# Reading a minibinder interface, one mutant at a time

The starting design is a 92-residue minibinder set against a transcriptional repressor from a Cyclobacteriaceae bacterium, possibly just one domain of that protein.

Target: MSELPSRVQELISTPTREEIFKMINSQQDGFTFLDVYTALKNKGINVSITSVQNLLKALSYRGYLKEYNLKKTKTPGRSTIHYKKQHHS

Starting design: SEEEEEEEEEDEDEYESEDSIRAAGNDMLDFLDDLMEDAKKTGKISPRNIRTLKIRAGNPKLRRVLKRHLKEYKKKPEYARIADRIMRILRQ

Here is the predicted structure of the unmutated complex.
Amino acid sequence: MSELPSRVQELISTPTREEIFKMINSQQDGFTFLDVYTALKNKGINVSITSVQNLLKALSYRGYLKEYNLKKTKTPGRSTIHYKKQHHS
Amino acid sequence: SEEEEEEEEEDEDEYESEDSIRAAGNDMLDFLDDLMEDAKKTGKISPRNIRTLKIRAGNPKLRRVLKRHLKEYKKKPEYARIADRIMRILRQ
């Protein structure tokens, strides 16, 4: 954590955000925020959906993640936000 | 200046913003649709998917979205038994 870019390190301001960030880093590209939420809950880490979503949005704004929508063919009109890690600032 | 109010240990309300729940609902419904299609083809629900359902249904707002969608699946003959099975799993 101490070797992160400053713009990302600023976001890791609490133990809870540190845990969420670690979980995000363990995900394969194409993950959703519910994937992160579910993995945290499975480890017994108490988080809200909103807290996970807020960090994902902040990381996306800071360029650490890229958001993109995927549309499932089975349910027209529904799209789900997916994330992948960015390797450049 | 301000009184030093000793903040008692308290349960933080599990407030979830409406936008966050809507986005989570879409993700949950995509997961459920994939699970229902796989179960229709194979006749099984994987233990991993059962665990995922139980974890996500632990959130009351997600549980309500899930149950609502499962009720729609019960109306469809090809999914009715699968939907009933999931409803029973979520009751355990």

The binder's first helix runs across target T50, I49, F33 and L34, then reaches the loop carrying target R78 and T80. Its second helix meets target T38, K41 and N42. All structures and outcomes here come from computer predictions of the interface, not from measurements.

Each mutant is built on the running best, initially the starting design, and compared with it. Changes, always in the binder, carry forward only when the mutant ranks better.

## L62K + Y73F

Q: How does L62K + Y73F, both in helix 3, fare?

A: It ranks far worse, and no reliable complex emerges. Binder L62 rests against target I49, while binder Y73 has no lasting contact. A charge beside that isoleucine is plausibly costly, though Y73F could also disturb the fold.

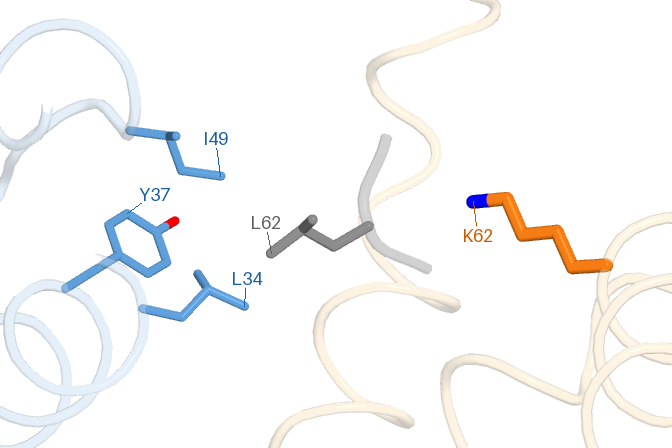
L62K on the earlier pose near target L34, Y37 and I49, with the old side chain gray, the new one orange and target residues blue. Throughout, dashed lines are the polar contacts of just the one model drawn; the discussion ignores those that don't recur across predictions.

## A24M + I55L

Q: What follows from A24M + I55L?

A: Predicted affinity decreases. In helix 1, methionine keeps alanine's contacts with target F33 and I49 and adds L34 and Y37. In helix 2, however, leucine keeps target K41 but loses T38 and N42. Binder R56 also loses its salt bridge to target D35. These losses may outweigh the added packing.

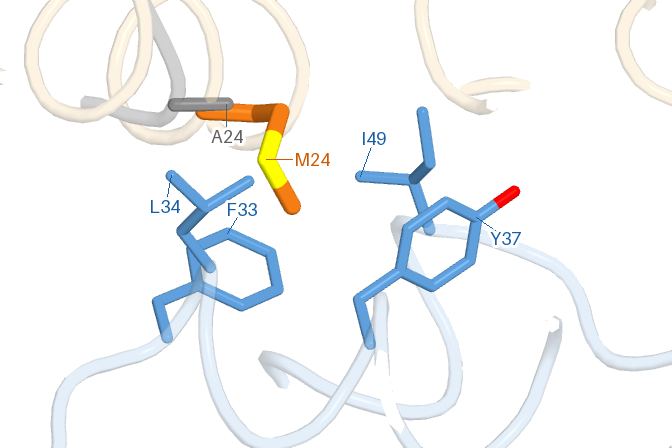
A24M with target F33, L34, Y37 and I49.

## E16H + D30E

Q: Where does E16H + D30E rank?

A: It comes out behind in the prediction. Binder E16, in the loop before helix 1, hydrogen-bonds to target I49 and T50; histidine merely leans on T50. In helix 1, glutamate keeps the hydrogen bond to target T80 but loses the R78 salt bridge. The binder shifts, perhaps because both polar anchors weaken.

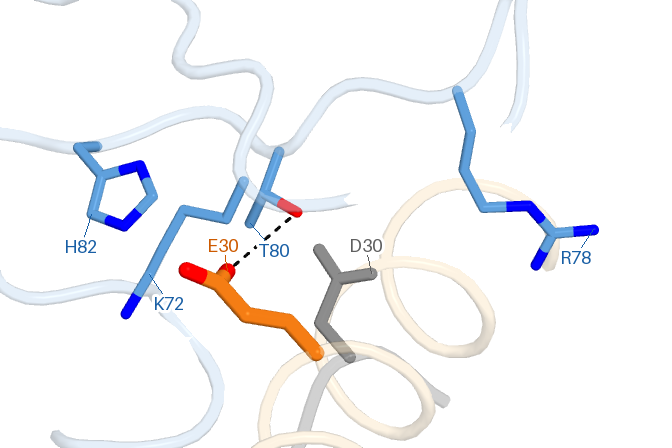
D30E with target K72, R78, T80 and H82.

## D30N + D33F

Q: What does D30N + D33F do?

A: It is predicted to bind far worse, with no dependable placement. Both helix 1 aspartates form salt bridges with target R78. Removing both charges may leave that arginine poorly paired.

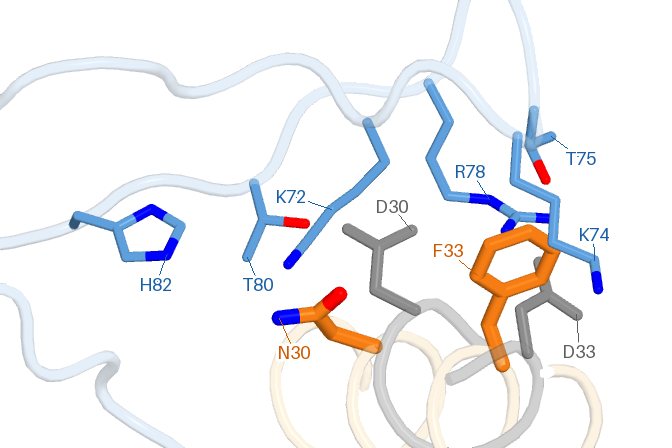
D30N and D33F on the earlier pose near target K74, R78 and T80.

## D30S + R51Y

Q: How does D30S + R51Y compare?

A: It ranks worse. In helix 2, tyrosine gains a hydrogen bond to target N42, which arginine only grazes. Serine at binder position 30 appears too short to hold target R78 and T80, probably the greater effect.

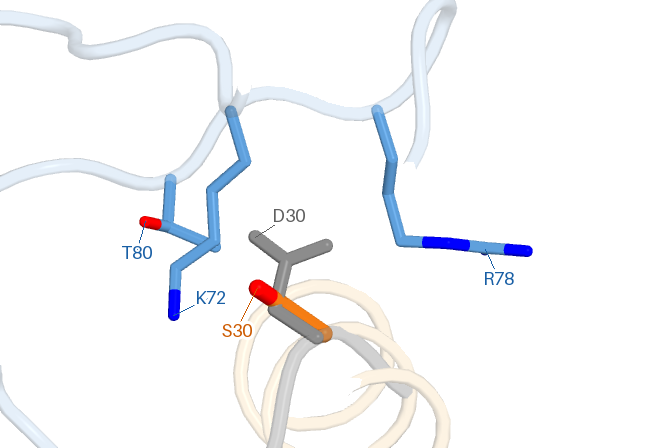
D30S with target K72, R78 and T80.

## D34K + N59K

Q: What happens with D34K + N59K?

A: Predicted affinity decreases sharply, and the docking becomes uncertain. Binder N59, in the loop after helix 2, hydrogen-bonds to target Y37; binder D34 in helix 1 has no stable partner. Two added lysines may suit this lysine- and arginine-bearing surface poorly.

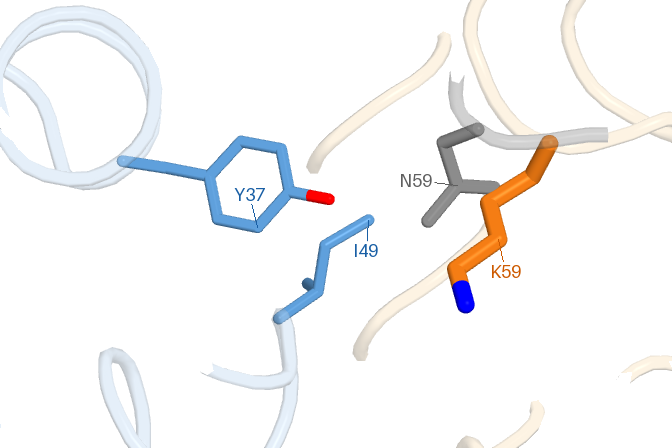
N59K with target Y37 and I49.

## A23V + I55Q

Q: How does A23V + I55Q turn out?

A: The mutant ranks far worse and yields no trustworthy complex. Binder A23 in helix 1 touches target F33, and binder I55 lies against target T38, K41 and N42. Valine could crowd the first site, or polar glutamine could weaken packing at the second.

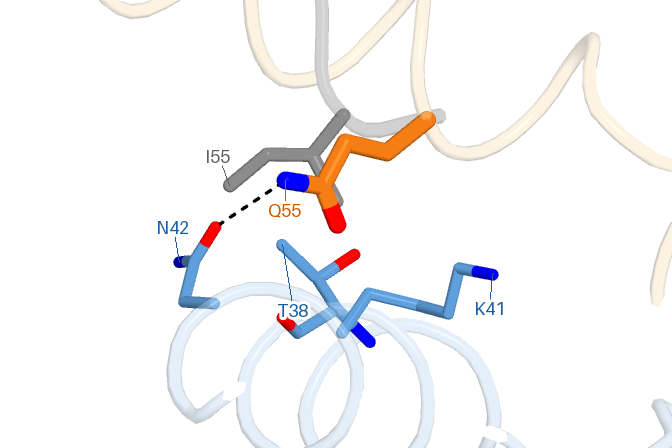
I55Q with target T38, K41 and N42.

## Y15M + R56Y

Q: What is the effect of Y15M + R56Y?

A: It is predicted to bind worse. Binder loop position 15 only brushes target T50 either way. In helix 2, R56 touches target L34, pairs with D35 and hydrogen-bonds to T38. Tyrosine instead lies against target F33 and L34, and its bulk may explain why the binder shifts.

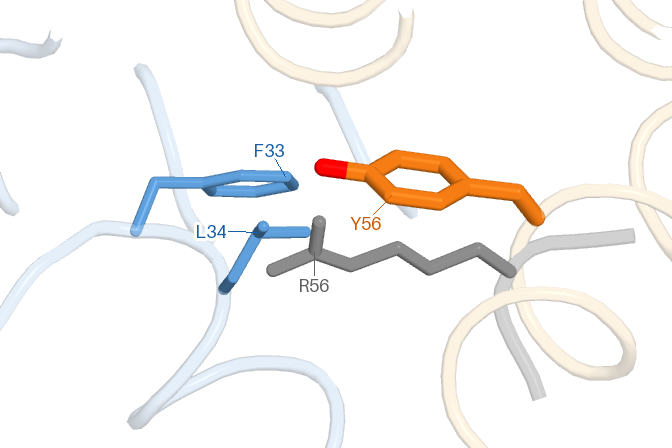
R56Y with target F33 and L34, the old binder overlaid on the new pose.

## S20Y + D30E

Q: Where does S20Y + D30E land?

A: It falls far behind in the prediction, without a settled binding position. Binder S20 in helix 1 hydrogen-bonds to target T50 and Q53, where a ring may not fit. D30E alters the partner of target R78, but its earlier mutant still docks, which casts suspicion on tyrosine.

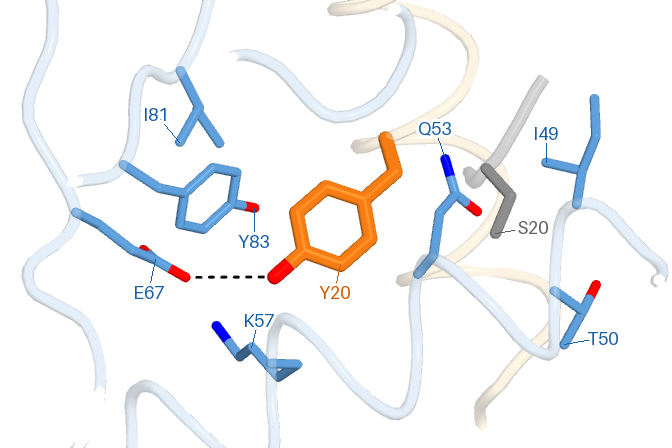
S20Y with target I49, T50, Q53 and K57.

## E16N + A24F

Q: How does E16N + A24F perform?

A: Predicted affinity decreases. The shorter asparagine loses glutamate's hold on target S48, I49 and T50. Phenylalanine at binder position 24 keeps target F33 but loses I49. Binder S17 and S20 also lose contacts with target T50, suggesting this end loosens.

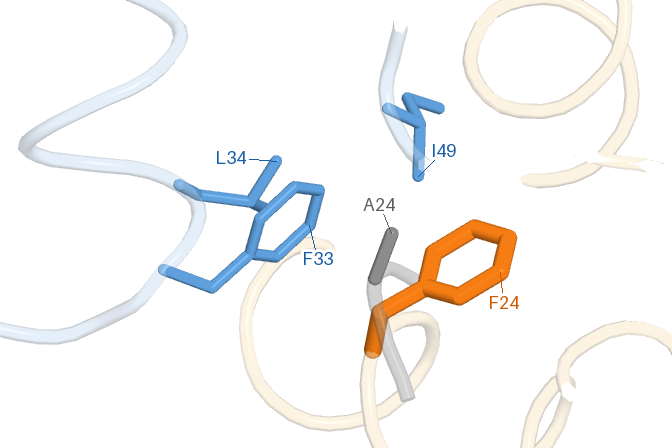
A24F with target F33, L34 and I49.

## S20A + D30N

Q: What comes of S20A + D30N?

A: It is predicted to bind better and becomes the running best. Alanine gives up serine's hydrogen bonds but nestles against target T50 and Q53. Asparagine replaces the target R78 salt bridge with a hydrogen bond and keeps the bond to T80. Binder I21 now reaches target I49, and binder D27 trades target T32 for a hydrogen bond to T80. Helix 1 may sit more snugly, though neither change can be credited alone.

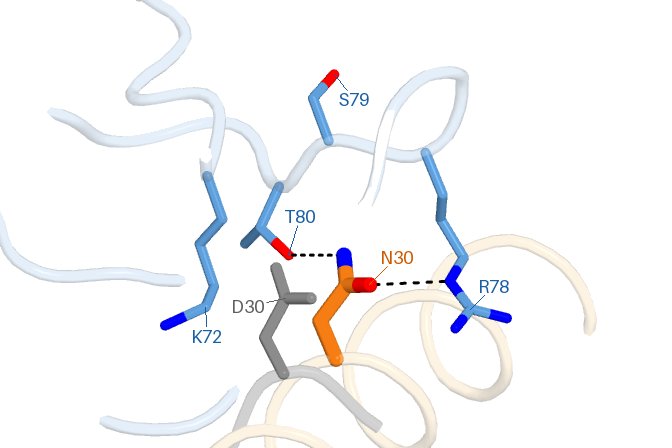
D30N with target K72, R78, S79 and T80.

## D13G + A20L

Q: How does D13G + A20L rank?

A: It ranks far worse. Binder loop position 13 has no persistent contact before or after. Leucine keeps target Q53 but loses T50, and binder I21 leaves target I49. As with tyrosine, bulk at position 20 probably pushes the helix away.

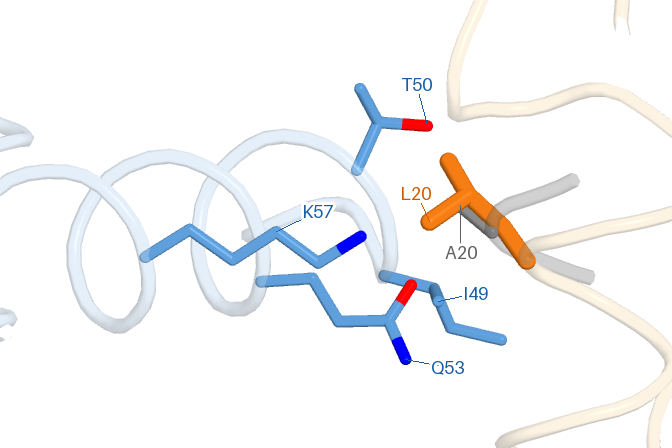
A20L with target I49, T50, Q53 and K57.

## S17Y + A23T

Q: What results from S17Y + A23T?

A: It comes out behind in the prediction. Threonine, replacing an alanine that just skims target Q53, hydrogen-bonds to it and touches F33. Tyrosine reaches target I49, but the binder loop loses its backbone hydrogen bond to T50. Binder A20 also leaves T50, so that anchor may matter more than the gains.

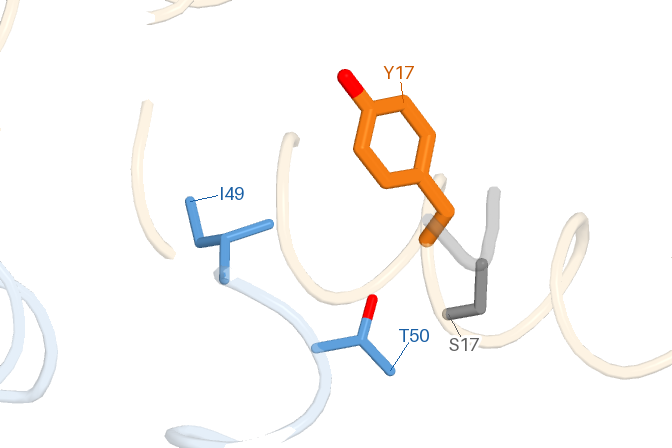
S17Y with target I49 and T50.

## N30H + R56I

Q: How does N30H + R56I fare?

A: Predicted affinity decreases. Histidine loses asparagine's hydrogen bonds to target R78 and T80, perhaps fitting that loop poorly. Isoleucine keeps target L34 but drops arginine's links to D35 and T38 without finding another partner.

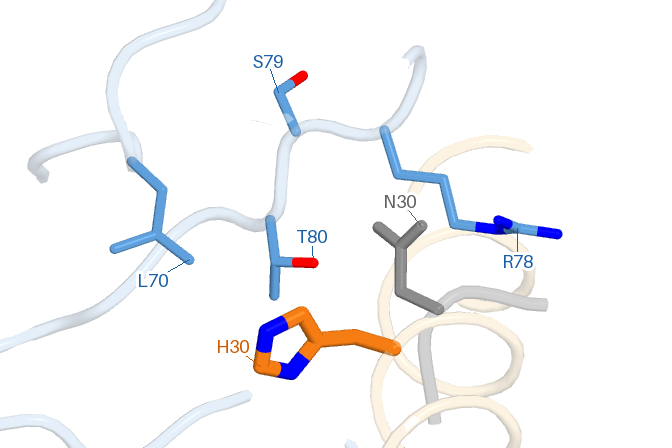
N30H with target L70, R78, S79 and T80.

## E14D + R51K

Q: What does E14D + R51K do?

A: It ranks about the same, so neither change is kept. Binder loop position 14 loses only a glancing contact with target S48. In the running best, binder R51 hydrogen-bonds to target N42, and lysine, another long donor, does likewise.

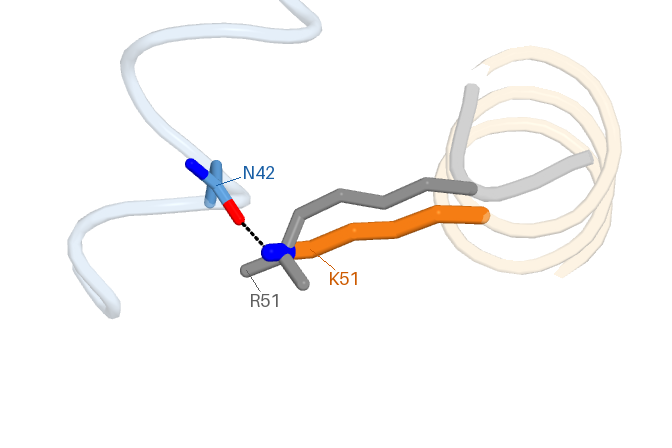
R51K with target N42.

## A24V + D33V

Q: How does A24V + D33V compare?

A: It is predicted to bind worse. Valine at binder position 24 keeps target F33 but loses I49. At binder position 33, valine touches target K74 but cannot replace the R78 salt bridge. Binder N30 loses its hydrogen bond to R78 too, hinting that the aspartate helps position that arginine.

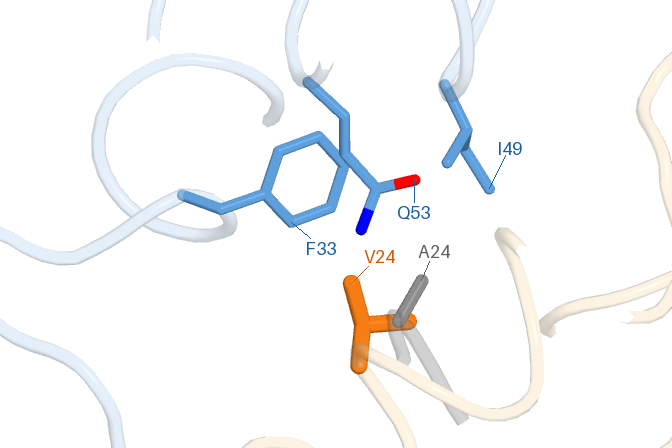
A24V with target F33, I49 and Q53.

## E8N + R56L

Q: Where does E8N + R56L rank?

A: It ranks better and becomes the running best. Binder loop position 8 has no regular contact either way. Leucine gives up arginine's links to target D35 and T38 but lies against both L34 and Y37. Binder F31 also reaches target L34, while binder N59 loses its hydrogen bond to target Y37. Better nonpolar packing is a likely explanation, although E8N may contribute.

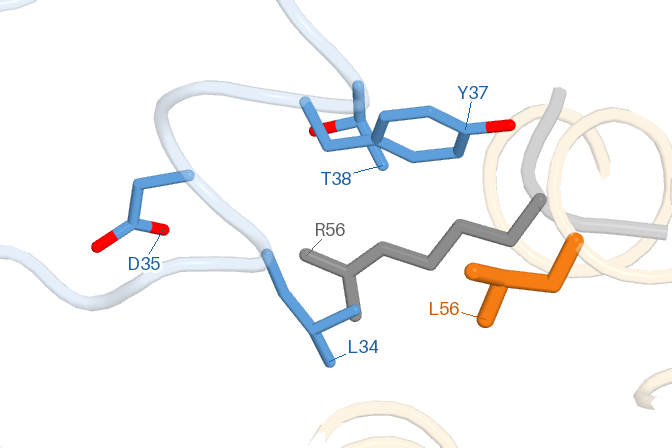
R56L with target L34, D35, Y37 and T38.

## The resulting design

The best design overall carries E8N + S20A + D30N + R56L. It is predicted to bind far better than the starting design, with a confidently modelled interface.

Final design: SEEEEEENEEDEDEYESEDAIRAAGNDMLNFLDDLMEDAKKTGKISPRNIRTLKILAGNPKLRRVLKRHLKEYKKKPEYARIADRIMRILRQ

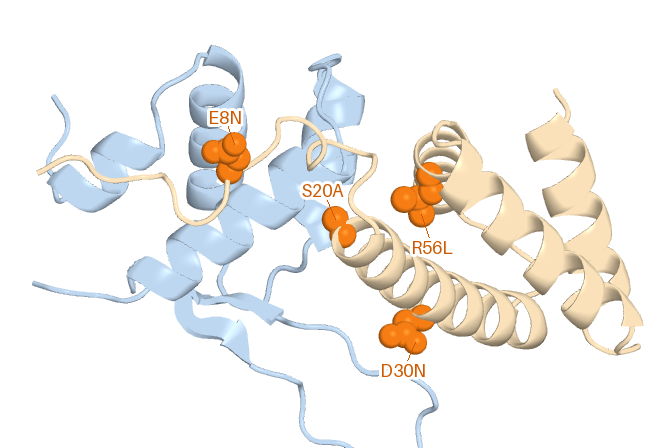
The final complex, with the target pale blue, the binder pale orange and changed side chains as orange spheres.

## What this target wants

Because changes come in pairs, preferences at single positions remain inferences.

Around target F33, I49, T50 and Q53, the predictions favor a close approach: alanine at binder positions 20 and 24, isoleucine at 21, and a backbone hydrogen bond from binder S17 to target T50. Every mutant with a larger residue at 20 or 24 than the starting one ranks worse, as do both that replace binder E16.

Around target L34, Y37 and I49, they favor nonpolar packing from binder F31, I55, L56 and L62. Shape seems to matter: at 56, leucine reaches target Y37, whereas isoleucine and tyrosine do not. At the edge, either arginine or lysine at binder position 51 can hydrogen-bond to target N42.

At target R78 and T80, they favor a polar network of binder D27, N30 and D33. Position 30 appears to need a side chain the size of aspartate or asparagine, and position 33 a negative charge.

The predictions argue against bulk near target T50, stripping target R78 of acidic partners, and adding lysines at binder positions 34, 59 or 62.